# Shaping a minibinder for a PAC domain-containing protein

The starting design is a helical minibinder of 88 residues. It lays helices 1 and 4 against the strands and loops of its target, a PAC domain-containing protein from a Herpetosiphonaceae bacterium.

Target sequence: MTTRGENAATPIVKGGWLYTDAASVQLDTPAWIAWLKGHTTFYLEAPEGTFTARQEKRWDGQFWYAYRRHQGKLHKAYLGKAEDITKERLLSVASKLTAKAGA

Starting design: MLEYERDFEEFLKELKELLRKKRKKFMKIARKYYRKVLKLKSAKEAKKIVKEAKEELKDVEDDEEDAAAMFKDFLKLFIKYKLKKLAQ

Computed backbone of the complex, before any changes:
């Protein structure tokens, strides 16, 4: 096990693509939705801002949330269900979380 | 107490934290429809609850877009669970 590789495996979304250790997945495609349903986290990098996304299971539903830490505070926003998480949605939420951190 | 009721109370706390501009009005709507689902007796009634909730949320939706999306998703899930329990 390498210390550097332990947390570097977090998938990254940027430029309209999801990058994993195994593959690249284009956002707003069936493959993106399928990936979201089978995984629990990714990191969003965009000019609008950054956040960590996490999937939380409630009853038999799966819901994604965005988290951003700024000056010791953890800010939370709702992303939606897998089929509602478009590139546009991600950028909108990144912008909203950036605004919260600036306030 | 049923687990989904406790989970819904936790959901209401989370929803409140998302609200910015019309918190009081939004929470009044959310609690109203939560109570209607608690008393739900049929699938016909469930369709009416969803329709009414969507219509009432239009007044606050532009200012509370994220919270409205979250509440609609969770309300439908809560209804689904309640109807499943009624069928047992």
């Amino acid at each position: 096990m390498t210390t550097r590789g332990e947390n570097a495996a977090t998938p990254i979304v940027k430029g309209g693509w999801l990058y994993t250790d195994a593959a690249s997945v284009q956002l707003d495609t069936p493959a993106w939705i399928a990936w979201l349903k089978g995984h629990t986290t990714f990191y969003l990098e965009a000019p609008e801002g950054t956040f960590t996304a996490r999937q939380e299971k409630r009853w038999d539903g799966q819901f994604w949330y965005a988290y951003r830490r700024h000056q010791g505070k953890l800010h939370k926003a709702y992303l939606g269900k897998a089929e509602d998480i478009t590139k546009e949605r991600l950028l909108s939420v990144a912008s909203k979380l950036t605004a919260k951190a600036g306030a | 107490m049923l687990e989904y009721e406790r989970d819904f109370e936790e959901f209401l706390k989370e929803l409140k934290e998302l609200l910015r501009k019309k918190r009081k009005k939004f929470m009044k709507i959310a609690r109203k429809y939560y109570r209607k689902v608690l008393k739900l007796k049929s699938a016909k009634e469930a369709k009416k609850i969803v329709k009414e909730a969507k219509e009432e949320l239009k007044d606050v939706e532009d200012d509370e877009e994220d919270a409205a999306a979250m509440f609609k998703d969770f309300l439908k899930l809560f209804i689904k669970y309640k109807l499943k329990k009624l069928a047992q």

All structures and binding changes here are computational predictions, not experimental observations.

On helix 1, Tyr4, Asp7 and Phe8 meet target Trp59, while Glu14 forms salt bridges with target Arg58 and Lys76. Helix 4 covers the target's Trp59, Phe63, Tyr65 and Tyr78, and its Glu65 and Asp66 reach a basic patch formed by target Arg89 and Lys96. Each design is made from, and compared with, the current lead, initially this starting design.

## D66E

What does a longer acid do on helix 4? It is predicted to diminish binding. Asp66 bridges to target Arg89 and Lys96, and glutamate keeps the charge, so its extra carbon may misplace the carboxylate. The variant has no reliable pose in which to check this.

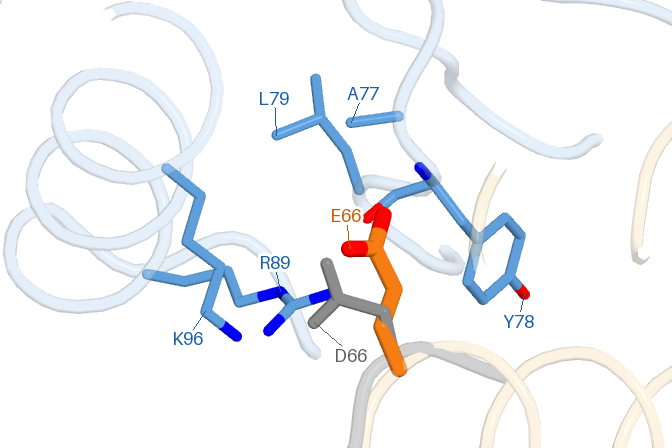
D66E is overlaid on the earlier pose near target Arg89 and Lys96, with the old side chain gray, the new one orange and target residues blue. Each close-up shows one of several predicted models, with close polar atoms joined by dashes; the text follows the consensus of the predictions, so the two can differ.

## F11Y, E14N, D66A and F74L

How do these swaps across helices 1 and 4 fare? The design scores far below the current lead, and its placement is uncertain. It removes two acids that paired with target bases and shrinks Phe74, which rested on target Arg58 and Phe63. Phe11 only grazed that arginine. No single swap can be blamed.

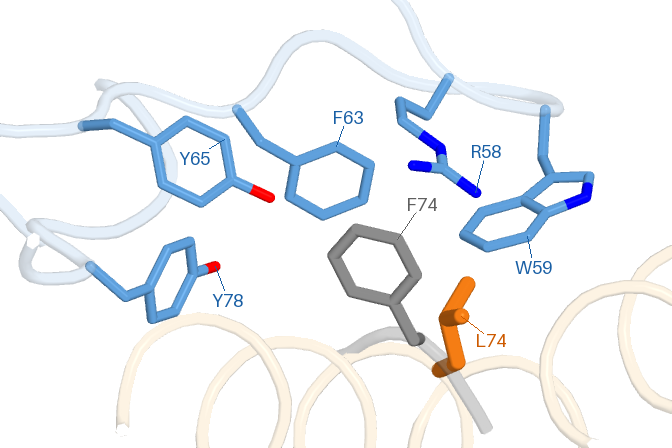
F74L is shown with target Arg58, Trp59 and Phe63.

## D59E, V60F, M70H and F78V

What follows from changing helices 3 and 4 together? Predicted affinity increases, and this design becomes the current lead.

Met70 lay against target Tyr65 and Tyr78. His70 keeps both contacts, adds target Phe63 and hydrogen-bonds to Tyr65, so a polar ring appears to suit this aromatic patch. Binder Val78 loses the phenylalanine's contact with target Trp59, which binder Glu10 and Phe11 now meet as Tyr4 lets go. Binder positions 59 and 60 make no lasting target contact before or after. The four swaps share the credit.

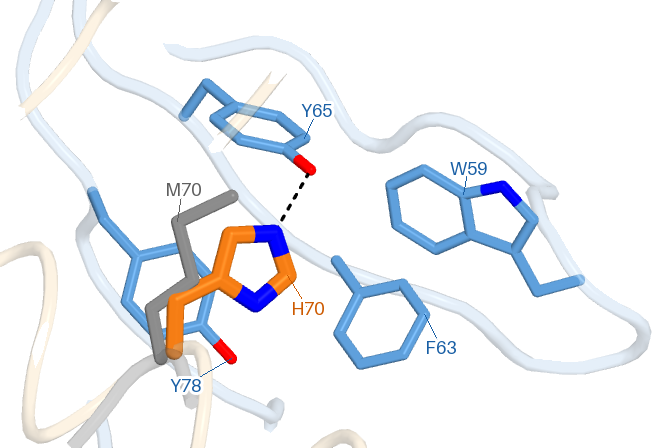
M70H is shown among target Phe63, Tyr65 and Tyr78.

## E10K and E17K

What if two acids on helix 1 become lysines? The predicted effect is strongly negative. Glu10 hydrogen-bonded to target Trp59 and Glu17 paired with target Lys76, but neither lysine finds a steady partner. Positive charge probably sits poorly beside the target's Arg58 and Lys76.

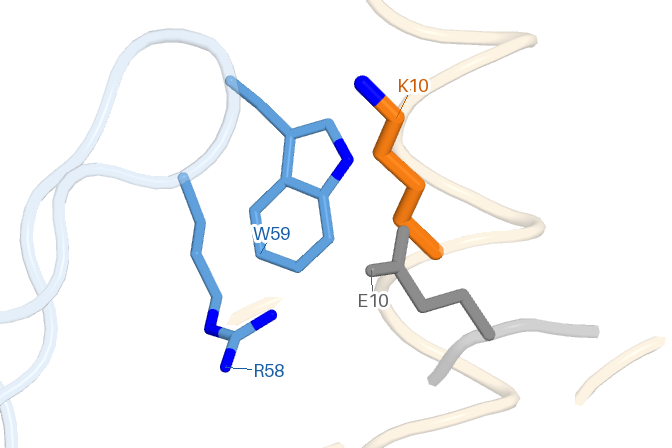
E10K is shown near target Arg58 and Trp59.

## M1H and E14R

How does histidine at the N-terminus combine with arginine on helix 1? The pair is predicted to be severely damaging, and no dependable pose emerges. Met1 merely brushed target Asp60, whereas Glu14 bridged target Arg58 and Lys76. Reversing the charge between two bases is the likelier cause.

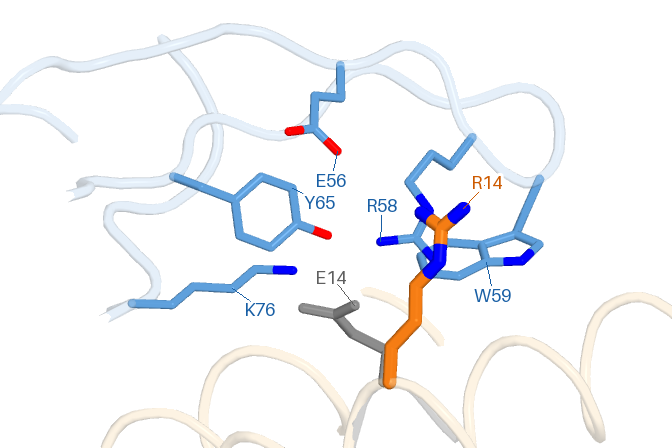
E14R is overlaid on the earlier pose near target Arg58, Tyr65 and Lys76.

## F11K, E14D, E65Q and A69G

What comes of two swaps on each contact helix? Predicted affinity decreases sharply, leaving the binding mode unresolved. Phe11 lay against target Trp59, and Ala69 against target Tyr78. Lysine brings charge to the first site, while glycine strips the second and can loosen a helix. Shortening Glu14 and neutralizing binder Glu65 may also weaken their salt bridges.

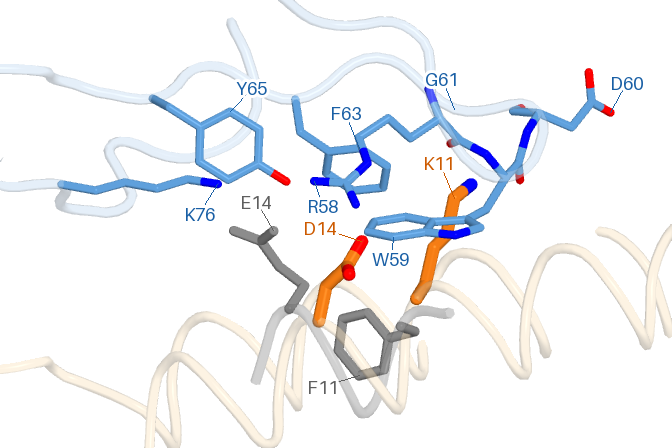
E14D and F11K are overlaid on the earlier pose near target Arg58, Trp59 and Lys76.

## H70E

Can glutamate stand in for histidine on helix 4? This design scores far below the current lead. Glu70 still hydrogen-bonds to target Tyr65 and touches target Tyr78, but loses target Phe63. Binder Glu10 and Glu14 also leave target Trp59, though Tyr4 returns to it. The hydrogen bond alone seems insufficient, and a carboxylate is probably costly to bury among aromatic rings.

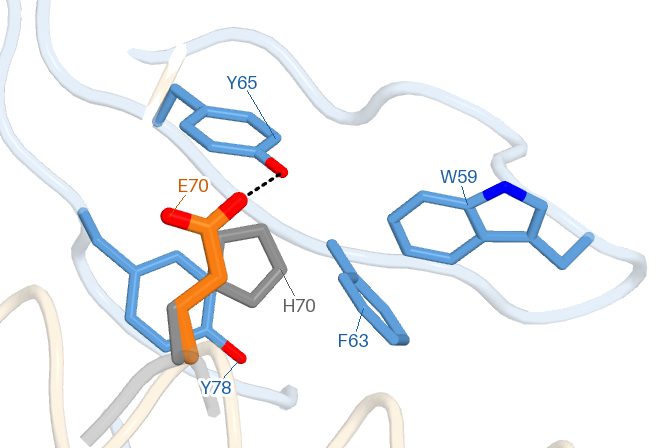
H70E is shown among target Phe63, Tyr65 and Tyr78.

## E14Q, E17Q, D66S and D73E

What happens when three acids turn neutral and a fourth grows longer? The swaps are predicted to diminish binding greatly, and the pose is uncertain. Glu14, Glu17 and Asp66 all formed salt bridges that neutral side chains cannot reproduce. Asp66 also hydrogen-bonded to the backbone of target Tyr78, and Asp73 to that same tyrosine, so several anchors are disturbed at once.

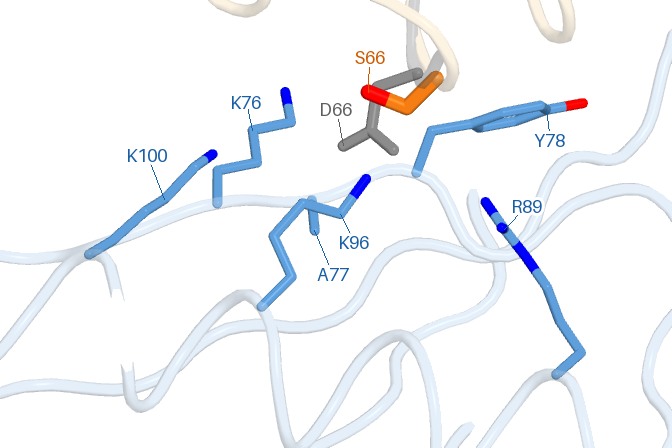
D66S is overlaid on the earlier pose near target Tyr78, Arg89 and Lys96.

## Y81K

What does lysine do late in helix 4? It is predicted to boost binding and is carried forward in the current lead. Binder Tyr81 had no steady partner, whereas the lysine forms a salt bridge with target Asp60. Binder Leu77 also gains contact with target Phe63. Positive charge probably works here because it faces an acidic loop residue.

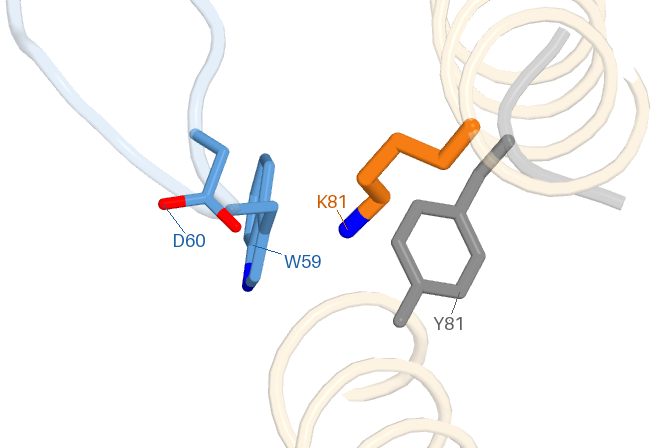
Y81K is shown beside target Trp59 and Asp60.

## D7G, E14G, D73E and F74L

How do two glycines on helix 1 fare alongside two conservative swaps on helix 4? The predicted effect is heavily negative, with no trustworthy pose. Asp7, Glu14 and Phe74 all touched target Trp59. The glycines remove side chains, including Glu14's bridging acid, and may destabilize the helix. Leu74 offers less surface, and Glu73 may misplace the hydrogen bond to target Tyr78.

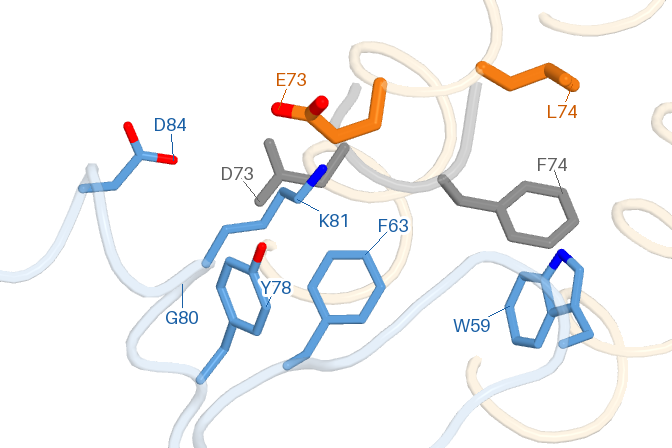
D73E and F74L are shown with target Trp59, Phe63 and Tyr78.

## D7E and E65I

What if one acid lengthens and another turns hydrophobic? The design scores well below the current lead, a large drop that leaves its position in doubt. Asp7 rested on target Trp59, and binder Glu65 paired with target Arg89 and Lys96. Isoleucine cannot form those bridges, although the longer Glu7 may also contribute.

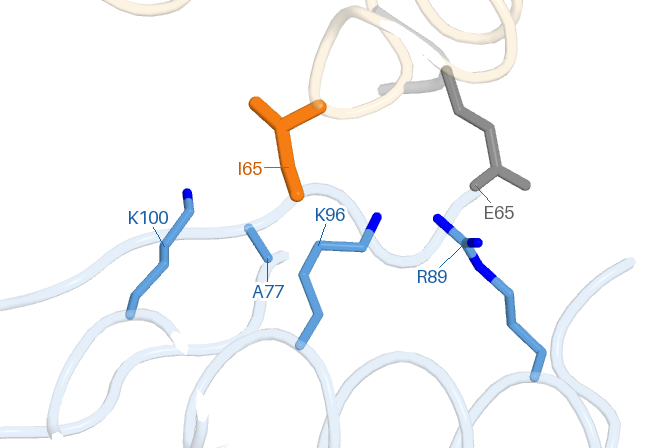
E65I is overlaid on the earlier pose near target Arg89 and Lys96.

## E14K and D73N

What is the effect of lysine on helix 1 with an amide on helix 4? Predicted affinity decreases steeply, and the model cannot settle on a pose. Asn73 would remove a like-charge clash with target Asp84, but any benefit is probably overwhelmed by placing Lys14 against target Arg58 and Lys76.

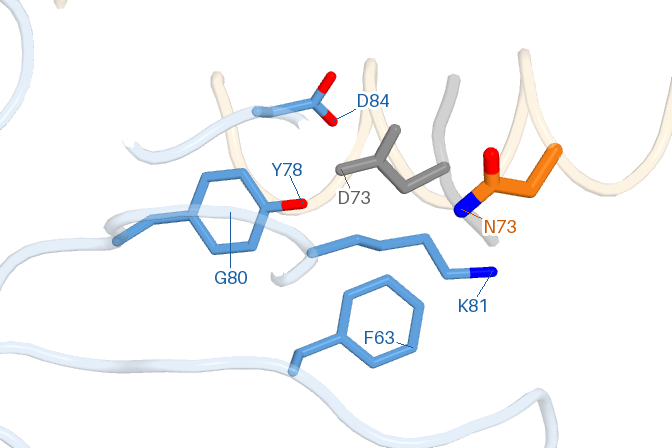
D73N is shown near target Tyr78, Lys81 and Asp84.

## F26Q

Does a polar swap on helix 2 matter? It is predicted to be highly damaging, with no reliable pose. Phe26 has no steady target contact, so the interface does not explain this. The ring may support the binder's own fold.

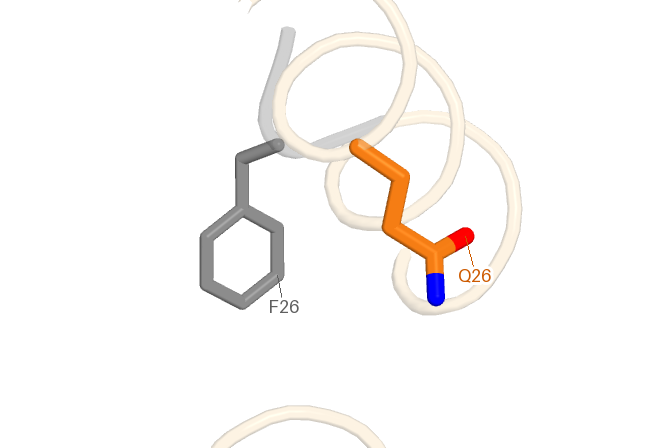
F26Q is overlaid on the earlier pose, with no target residue close enough to draw.

## E65K, H70M, K76F and K81Y

What do these four swaps on helix 4 yield? They are predicted to diminish binding substantially. Binder Lys65 loses the bridges to target Arg89 and Lys96, and binder Tyr81 loses the one to target Asp60. Met70 touches target Trp59 and Tyr78 but gives up target Phe63 and Tyr65. Binder position 76 stays off the interface. The lost polar contacts plausibly add up.

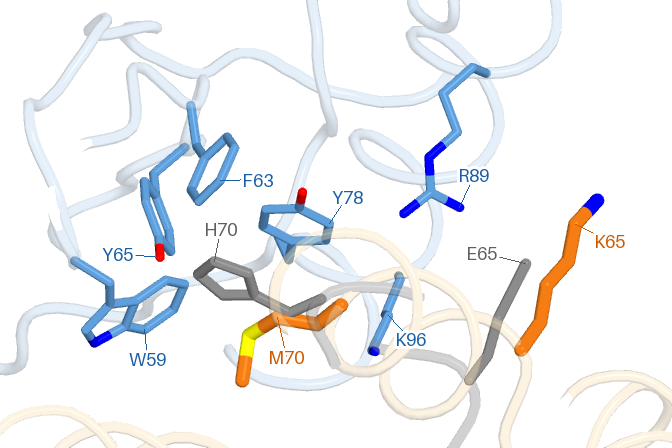
H70M and E65K are shown with target Tyr65, Tyr78, Arg89 and Lys96.

## F11I and K36L

How do aliphatic side chains fare on helices 1 and 2? The pair is predicted to be highly advantageous and joins the current lead.

Phe11 leaned on target Trp59, while Ile11 nestles against target Arg58 and Phe63. Binder Glu10 and Glu14 release Trp59, and Tyr4 now meets it and hydrogen-bonds to target Asp60. The smaller, branched side chain may let helix 1 settle differently. Position 36 has no steady target contact either way, but leucine could help through the fold, so the credit is shared.

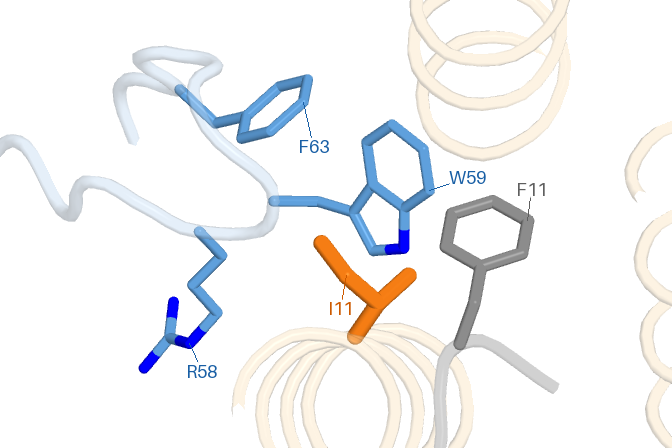
F11I is shown with target Arg58, Trp59 and Phe63.

## E10D, I11R, E14Q and D73Y

What results from three swaps on helix 1 and a tyrosine on helix 4? The design scores far below the current lead and cannot be placed with confidence. Glu10, Ile11 and Glu14 all contacted target Arg58. Shortening one acid, neutralizing the other and inserting arginine probably makes that site repulsive. Bulky Tyr73 may also crowd target Tyr78.

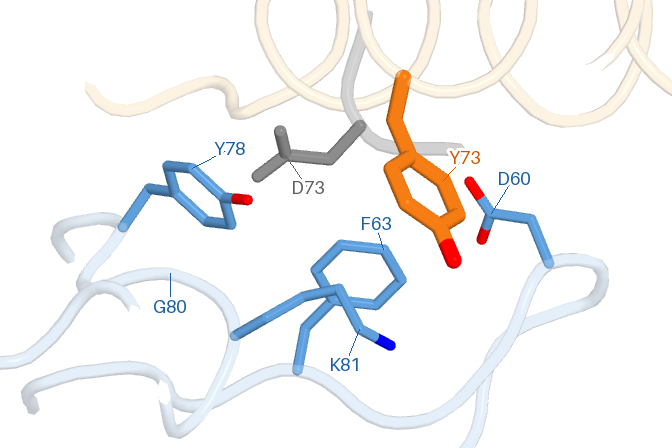
D73Y is shown near target Phe63, Tyr78 and Lys81.

## The final design

The best design overall carries F11I, K36L, D59E, V60F, M70H, F78V and Y81K. It scores far above the start, and its interface is predicted with confidence.

Final sequence: MLEYERDFEEILKELKELLRKKRKKFMKIARKYYRLVLKLKSAKEAKKIVKEAKEELKEFEDDEEDAAAHFKDFLKLVIKKKLKKLAQ

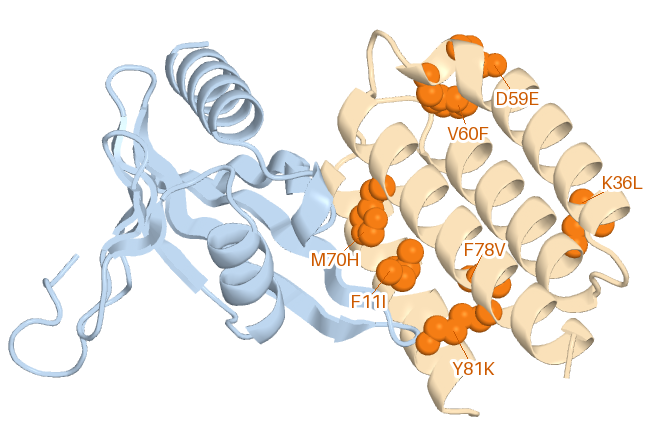
The final complex has the target in pale blue, the binder in pale orange and side chains that differ from the start as orange spheres.

## What this target wants

The predictions favor acids facing the target's bases: binder Glu10, Glu14 and Glu17 toward Arg58 and Lys76, and binder Glu65 and Asp66 toward the Arg89 and Lys96 patch. Length matters at position 66, where aspartate is preferred to glutamate. Every design replacing Glu14 scores far lower, though always with other swaps present. Lysine suits binder position 81, opposite target Asp60.

On the aromatic surface, they favor a compact hydrophobe at binder position 11 and a hydrogen-bonding ring at 70, with Asp73 bonded to target Tyr78. The binder's Tyr4, Asp7, Tyr34, Phe74, Leu77 and Val78 surround target Trp59.

They argue against neutralizing or reversing the bridging acids, putting a carboxylate at position 70, and making Phe26 polar, even though it lies away from the target.